# Fitting a nanobody to an archaeal VapC toxin

A surface that mixes exposed charges with hydrophobic side chains poses a double problem: a binder has to cover the greasy parts without leaving charged groups buried and unpaired. The site considered here, on a type II toxin-antitoxin system VapC family toxin from a Candidatus Bathyarchaeota archaeon, was such a surface. All structures and binding outcomes below were computed, and none was measured experimentally.

Target sequence: MDAMRLVDADILSYALFRKHDAHPYCWPLLQNAIHGRISVAIATVSMLEAYHALVEDYMVERDEAFRKLDALARSRRIKFLPMTIDIARKAIEVAKIHEVRSFDANLVASAETNGISVIMSNDKHVARLCRERGLILENPIPEEVTKKMRL

Starting nanobody: QVQLQESGGGLVQAGGSLRLSCAKSGRSDSINIMGWFRQAPGKEREFVAAIVLRYGVTNYADSVKGRFTILRDKGMNTAYLQMNSLEPEDTAVYYCAAREPARGLGPRKYFWGQGTQVTVSS

This is the structural model for those sequences.
């Protein structure tokens, strides 16, 4: 068993939107997590962010986005990390020190508080924060695909 | 600085058809959604249609479903609104709209065209 990975909202949204260029790389990862073949955590706030992206950025129908995330939330093999005051306090400190968005800081604070050293994300700001905090960033998306997504 | 240039408005009889065009230019590479809103005299601006440029997902206001079609060109620089079976109630200034992906849970930020008048006579 590989180490547990904390999965960022962007990866979730790509996995759950079939037409996304990154779907072929993110969906199998999420399936493996649901079936317990890899150990994955998801911060509960990232579920909200993924819903927002599905509806607002990809115009997925609200009922469809809800059904997909509700089904994911019922997984017995994925560890869902609740927002706690201790995580919030740490996230505020991280955001202050590294001058990053609060949701990126929350992701890192959630990882550190829960003893998770690996974060999966395609966000360059998360990548920088991981380097500064001594965490490992993994991106399941090949570089040639990420270039295509930007252009 | 995103620039949106609209064309194709005009006068048309009820039951007729009209096609609006909107071209984006300038620093517009980050635009992921284009669409159309309209505003009739004395009314608030209302959503008409939108398209996700890269993936072609569309959404329509209930009042125009089955009559209007939003399209984009292959280069993803132009959105079109094909308006069929036009009714006098469709009379409005039509505004092209464009936006970037949302960041976090913040509100949508739209870039707007100047608008083009569509008038549907009885």
């Amino acid at each position: 068993m590989d180490a547990m990975r904390l999965v960022d909202a962007d990866i979730l949204s790509y996995a759950l939107f079939r037409k996304h260029d990154a779907h072929p790389y993110c969906w199998p990862l999420l399936q493996n997590a649901i079936h317990g073949r890899i150990s994955v955590a998801i911060a509960t706030v990232s579920m909200l962010e993924a819903y927002h992206a599905l509806v607002e950025d990809y115009m997925v129908e609200r009922d469809e986005a809800f059904r997909k995330l509700d089904a994911l939330a019922r997984s017995r093999r994925i560890k869902f990390l609740p927002m706690t005051i201790d995580i919030a306090r740490k996230a505020i400190e991280v955001a202050k020190i590294h001058e990053v968005r609060s949701f990126d800081a929350n992701l890192v604070a959630s990882a550190e508080t829960n003893g998770i050293s690996v974060i999966m994300s395609n966000d360059k700001h998360v990548a920088r924060l991981c380097r500064e905090r001594g965490l490992i960033l993994e991106n399941p998306i090949p570089e040639e695909v990420t270039k295509k997504m930007r252009l | 600085q995103v620039q949106l240039q609209e064309s194709g408005g005009g006068l048309v009889q009820a039951g007729g058809s009209l096609r609006l065009s909107c071209a984006k230019s300038g620093r517009s590479d980050s635009i992921n959604i284009m669409g159309w809103f309209r505003q009739a005299p004395g009314k608030e601006r209302e959503f008409v249609a939108a398209i996700v440029l890269r993936y072609g997902v569309t959404n329509y206001a209930d009042s125009v479903k089955g009559r209007f079609t939003i399209l984009r060109d292959k280069g993803m620089n132009t959105a079109y609104l094909q308006m069929n079976s036009l009714e006098p109630e469709d009379t409005a200034v039509y505004y092209c709209a464009a936006r970037e992906p949302a960041r976090g849970l913040g509100p949508r930020k739209y870039f707007w065209g100047q608008g083009t008048q569509v008038t549907v006579s009885s």

Numbering runs sequentially along each chain and follows no antibody scheme. In the starting model, the nanobody's second binding loop, CDR2, lay against target F17, K19 to D21, Y58 and M59. CDR1 met target D57 and M59, while CDR3 ran along the target helix bearing H52, E56 and D57.

## The acidic helix and the loop beside CDR2

Design 1 made the CDR3 edit R99→W, which was predicted to weaken binding greatly. Arginine had formed a salt bridge with target E56 and a hydrogen bond to its backbone, whereas tryptophan found no lasting partner. Binder R108 picked up bonds to target E56 and D57, but these apparently could not replace a positive charge at position 99.

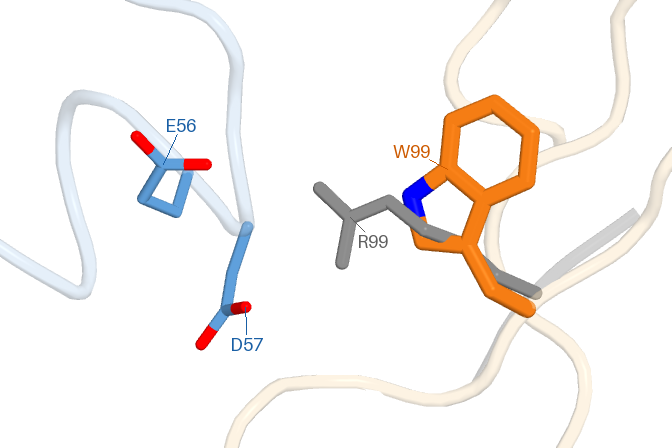
R99→W beside target E56 and D57, with the old side chain gray, the new one orange and target residues blue. Each close-up shows one of several predicted models, with close polar atoms joined by dashes; some don't hold up in repeat predictions, and the text doesn't count them.

Design 2 combined Y55→M and T58→K in CDR2 with R99→N, and the predicted effect was strongly negative. The tyrosine had rested against target F17, K19, H20 and Y58, while the threonine only grazed target M59. An aromatic ring and the arginine's salt bridge were removed together, and the variant could not be placed reliably, so the cause remained unresolved.

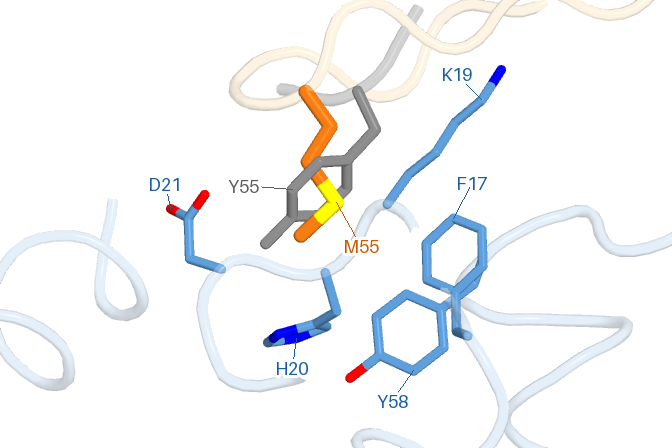
Y55→M among target F17, K19, H20, D21 and Y58.

In design 3, Y55→R and the CDR3 edit P101→A were predicted to impair binding severely. The proline had scarcely reached target D57, though it may have stiffened its loop. A flexible, charged arginine was plausibly a poor substitute for tyrosine near target K19, but no dependable complex emerged to confirm this.

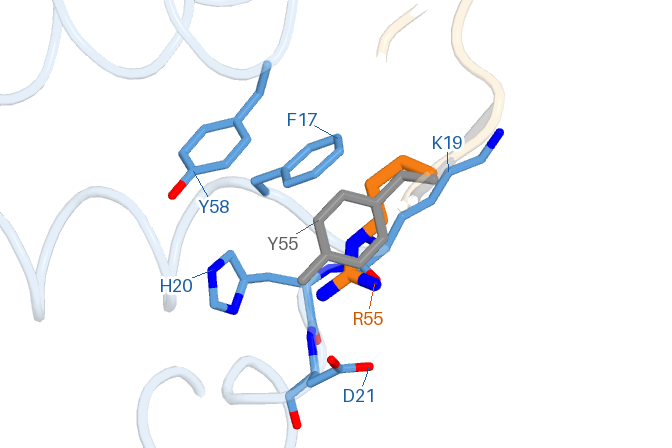
Y55→R laid onto the earlier design's pose, with target F17, K19, H20, D21 and Y58.

Design 4 introduced A102→M and G104→K in CDR3, leaving predicted binding essentially unchanged. Methionine kept alanine's backbone hydrogen bond to target D57 and added packing against target E56. Glycine had brushed target H52, R101 and F103, while lysine made no persistent contact. The edits may have been neutral or may have cancelled, and neither was kept.

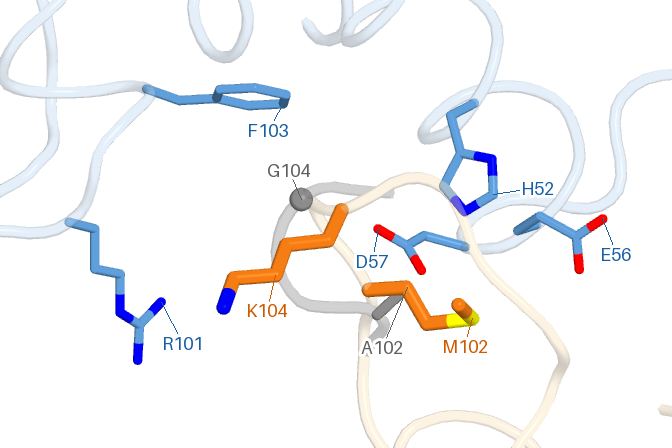
G104→K and A102→M near target H52, E56, D57, R101 and F103.

The CDR2 pair in design 5, I51→N and Y55→D, was predicted to weaken binding sharply. Isoleucine had made only marginal contact with target M59. The new arrangement was uncertain, but aspartate would offer little of tyrosine's packing surface and would bring a negative charge near target D21.

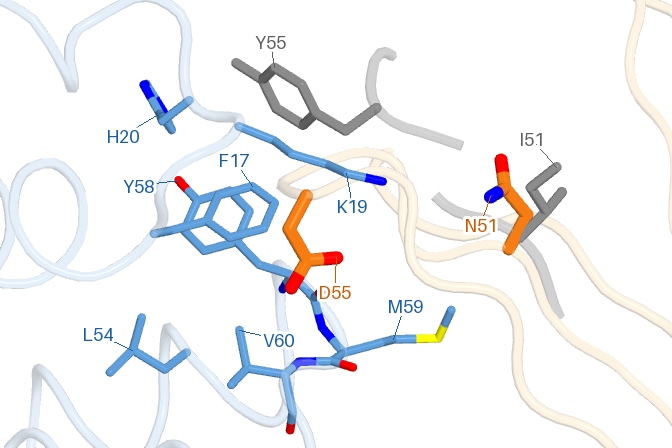
Y55→D and I51→N laid onto the earlier design's pose, with target F17, K19, H20, L54, Y58, M59 and V60.

Design 6 joined R54→Q in CDR2 to R99→N, with a negative predicted effect. Binder R54 had formed a salt bridge with target D21 and hydrogen bonds to the backbone of target K148 and L151. Glutamine hydrogen-bonded to target D21 and the backbone of target R150, while asparagine at 99 let go of target E56. Losing the charge pairs probably outweighed new packing elsewhere against target R150 and L151.

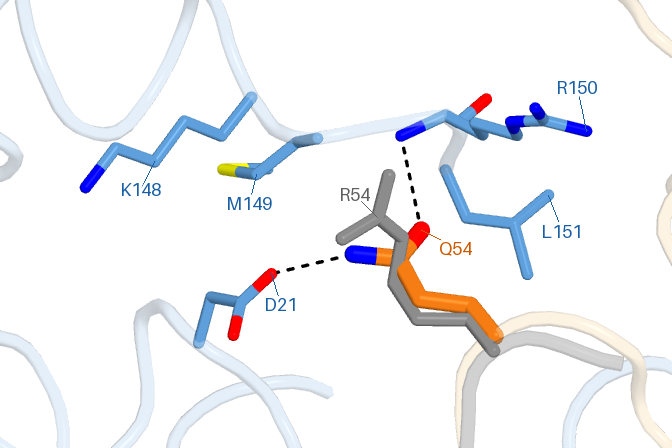
R54→Q with target D21, K148, M149, R150 and L151.

Design 7 joined R99→K to A102→V and was predicted to strengthen binding. Lysine preserved arginine's salt bridge and hydrogen bond with target E56, while valine gave up the backbone bond to target D57. Nearby, binder R103 gained packing against target R101 and a salt bridge with target D123, and the backbone of binder G104 bonded to target E49. CDR3 may have settled more favorably, though neither edit could be credited alone. Both were carried forward in the best design so far.

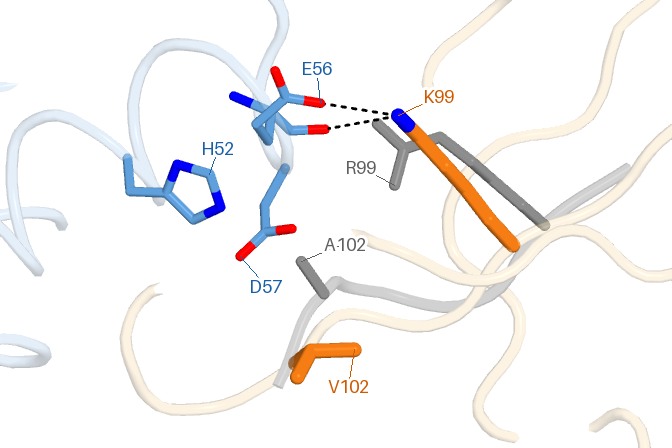
R99→K and A102→V beside target H52, E56 and D57.

## CDR2 packing and the middle of CDR3

Built on that design, design 8 added Y55→A and G104→W, which were predicted to impair binding greatly. Tyrosine had by now also packed against target D21 and hydrogen-bonded to its backbone, which a methyl group could hardly reproduce. Tryptophan may separately have crowded the place where glycine bonded to target E49, but the modelled placement was too doubtful to tell.

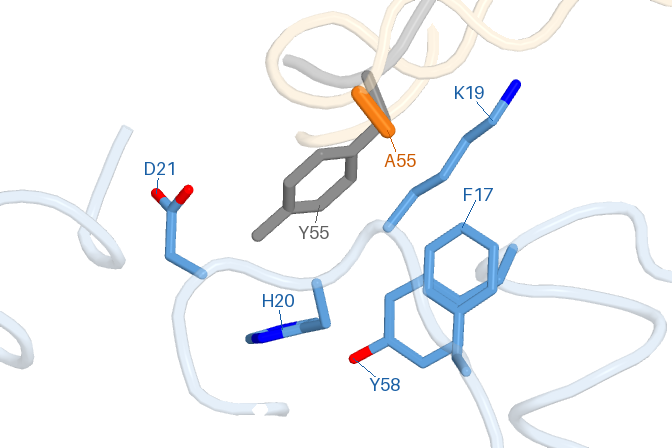
Y55→A among target F17, K19, H20, D21 and Y58.

For design 9, with A50→K and Y55→I in CDR2, the predicted effect was strongly negative. Alanine had sat against target M59, an unlikely partner for a long, charged lysine. Isoleucine was hydrophobic but lacked tyrosine's flat ring and hydroxyl. Without a trustworthy structure, either explanation remained possible.

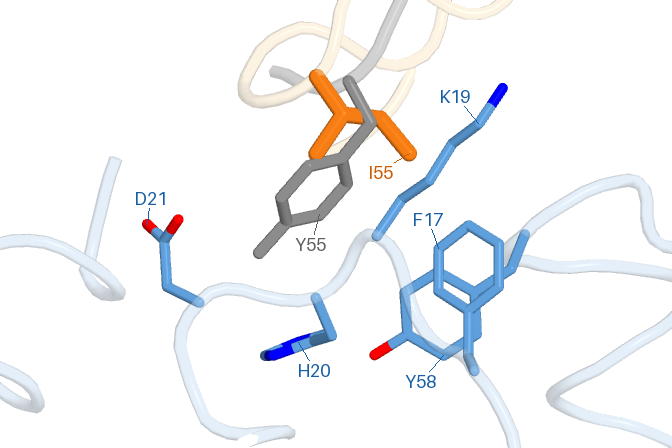
Y55→I with target F17, K19, H20, D21 and Y58.

Design 10 carried I51→K, Y55→L and G104→N, together predicted to weaken binding by a wide margin. The old residues had supplied, respectively, a light touch on target M59, aromatic packing around target F17 and a backbone bond to target E49. The new contacts could not be established, although the result again suggested that an aliphatic side chain could not stand in for tyrosine.

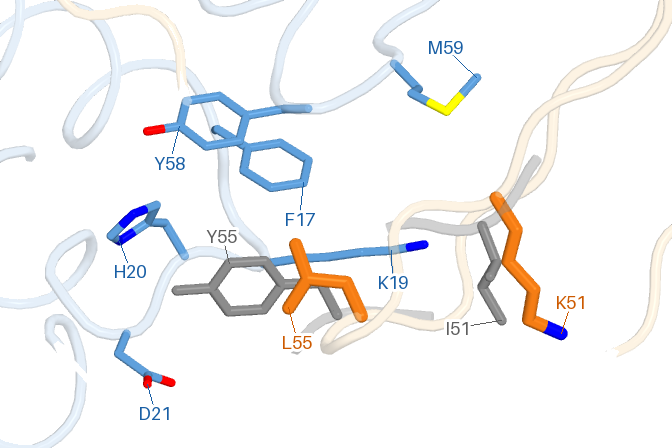
Y55→L and I51→K with target F17, K19, H20, D21, Y58 and M59.

Design 11 made G104→T alone and was predicted to impair binding. Glycine's backbone bond to target E49 disappeared, and threonine merely skimmed target H52, R101 and F103. Binder K99 also switched its salt bridge from target E56 to D57. A branched residue may have restricted a backbone shape that glycine adopted easily.

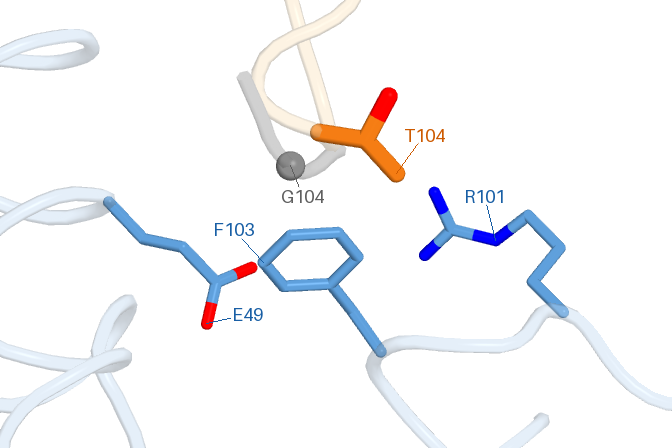
G104→T near target E49, R101 and F103.

The single edit in design 12, A50→V, had a negative predicted effect. Valine lay against target M59 as alanine had, but binder V57 lost its own contact there, and binder R54 lost contacts with target M149 and L151. The extra bulk seemed to displace neighboring parts of CDR2.

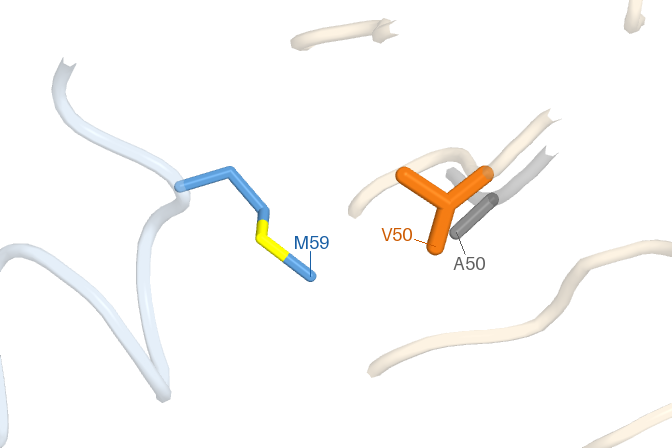
A50→V beside target M59.

In design 13, I51→T with G104→N was predicted to weaken binding. Position 51 stayed at the fringe of target M59. Asparagine packed against target F103, and its backbone bonded to target H52 in place of E49. Salt bridges were reshuffled and binder N59 lost contact with target M59, a mixture of gains and losses that did not clearly explain the result.

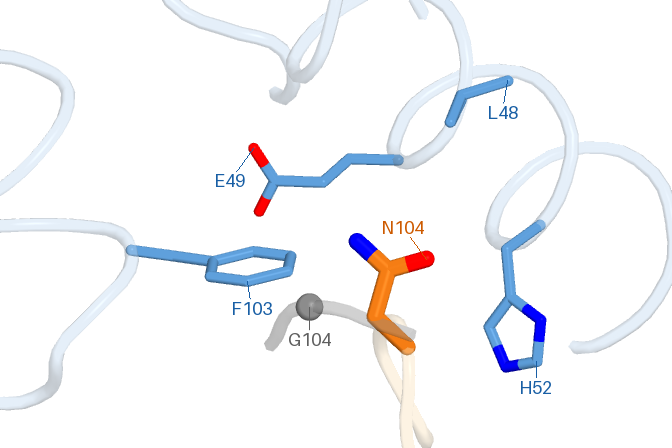
G104→N with target L48, E49, H52 and F103.

## The patch around target H52 and F103, and the flanking loops

Design 14 brought S30→G in CDR1 together with L105→F and G106→E in CDR3, and was predicted to improve binding. Position 30 had no regular target partner before or after. Phenylalanine covered target L48, E49, H52 and F103 just as leucine had, and glutamate came lightly against target H52, which glycine had not. Binder V102 gained packing against target H52 and E56, while binder K99 moved its salt bridge to target D57. No single edit stood out as the cause, and all three passed into the new best design so far.

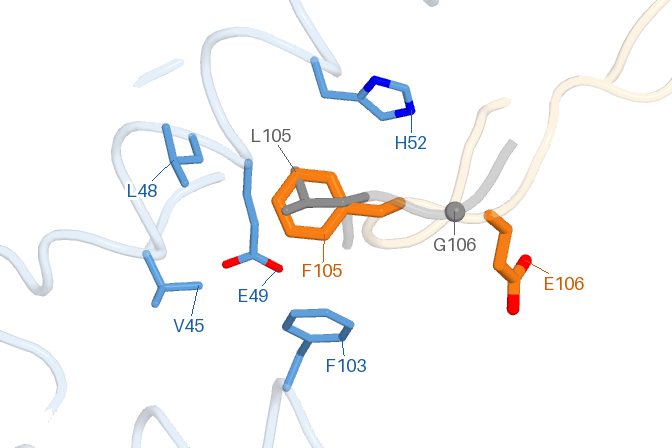
L105→F and G106→E with target V45, L48, E49, H52 and F103.

Design 15 combined R54→T and Y55→H with E100→S in CDR3, and was predicted to impair binding severely. The glutamate had hardly engaged target D57. Threonine could not reproduce arginine's salt bridge to target D21, and histidine's smaller ring may have covered less than tyrosine's. These remained inferences, since the variant's position on the target was uncertain.

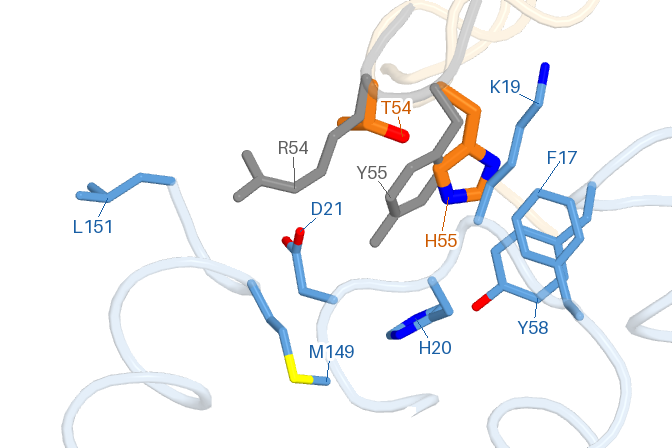
Y55→H and R54→T laid onto the earlier design's pose, with target F17, K19, H20, D21, Y58, M149 and L151.

Design 16 made the reversion F105→L, and the predicted effect was positive. Both side chains met target L48, E49, H52 and F103, so the contacts did not account for the difference, although leucine may have fitted more comfortably. The gain in design 14 thus probably came from S30→G, G106→E or both. Design 16 became the best design so far.

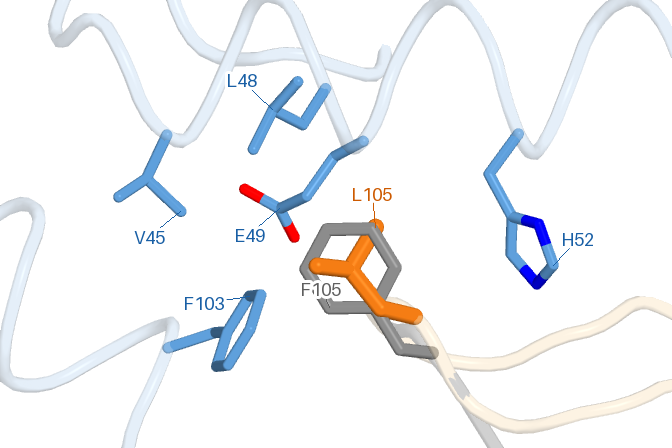
F105→L with target V45, L48, E49, H52 and F103.

Design 17 paired P101→K with L105→F and was predicted to weaken binding. Where proline had only grazed target D57, lysine packed against it and hydrogen-bonded to target Y58. Phenylalanine, however, lost leucine's contact with target F103. This agreed with a preference for leucine, though removing proline's rigidity could also have contributed.

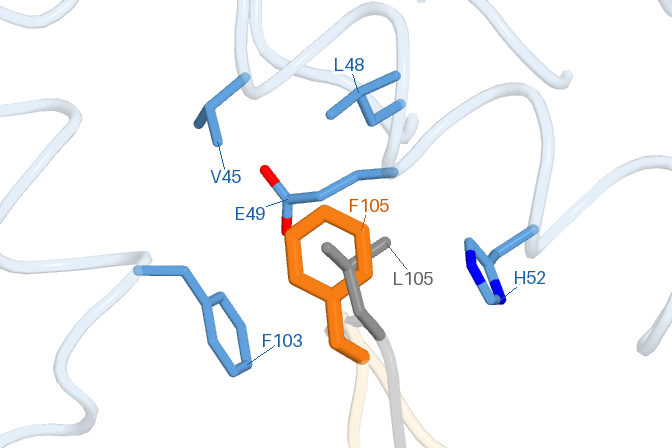
L105→F with target V45, L48, E49, H52 and F103.

In design 18, L105→K had a strongly negative predicted effect. Lysine left the patch of target L48, E49, H52 and F103 and made only glancing contact with target R101. Binder E106 also lost its backbone hydrogen bond to target H52. The cost of burying a charge on this largely nonpolar surface was a likely cause.

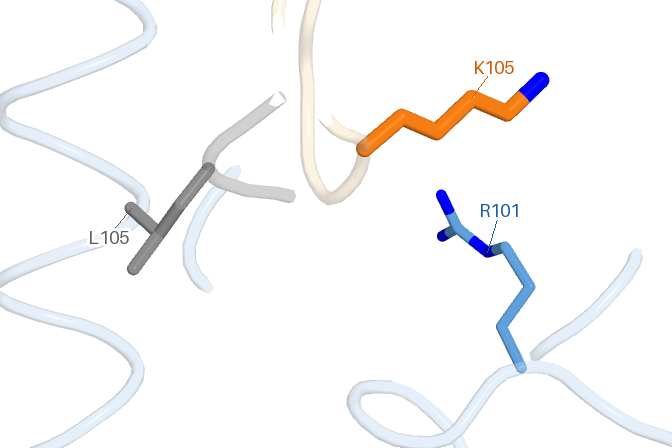
L105→K near target R101, with the old binder laid onto the new pose.

## The whole interface

Design 16 was the best overall and was predicted to bind far more strongly than the starting nanobody, with a confidently modelled interface. It carried S30→G, R99→K, A102→V and G106→E.

Final sequence: QVQLQESGGGLVQAGGSLRLSCAKSGRSDGINIMGWFRQAPGKEREFVAAIVLRYGVTNYADSVKGRFTILRDKGMNTAYLQMNSLEPEDTAVYYCAAKEPVRGLEPRKYFWGQGTQVTVSS

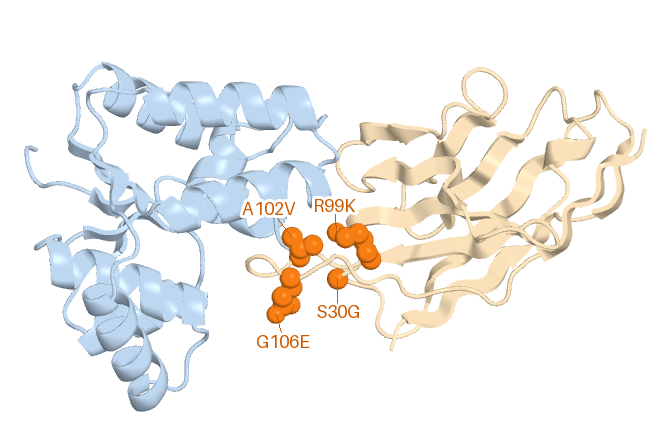
The whole final complex, with the target pale blue, the binder pale orange and side chains that differ from the start as orange spheres.

In CDR2, the predictions favored tyrosine at binder position 55, lying against target F17, K19, H20, D21 and Y58. Every design that replaced it fared far worse, although each also carried other edits. They favored a small alanine at binder position 50 beside target M59 and, less certainly, arginine at 54 to pair with target D21.

In CDR3, they favored a positive side chain at binder position 99 facing target E56 and D57, and leucine at 105 against target L48, H52 and F103. Glycine served well at 104, where lysine was tolerated in one combination. Valine at 102, glutamate at 106 and the CDR1 glycine at 30 were supported only as parts of combined edits. The predictions argued against replacing binder Y55, removing the charge at 99, enlarging position 50, putting threonine at 104, and exchanging the leucine at 105 for phenylalanine or, above all, lysine.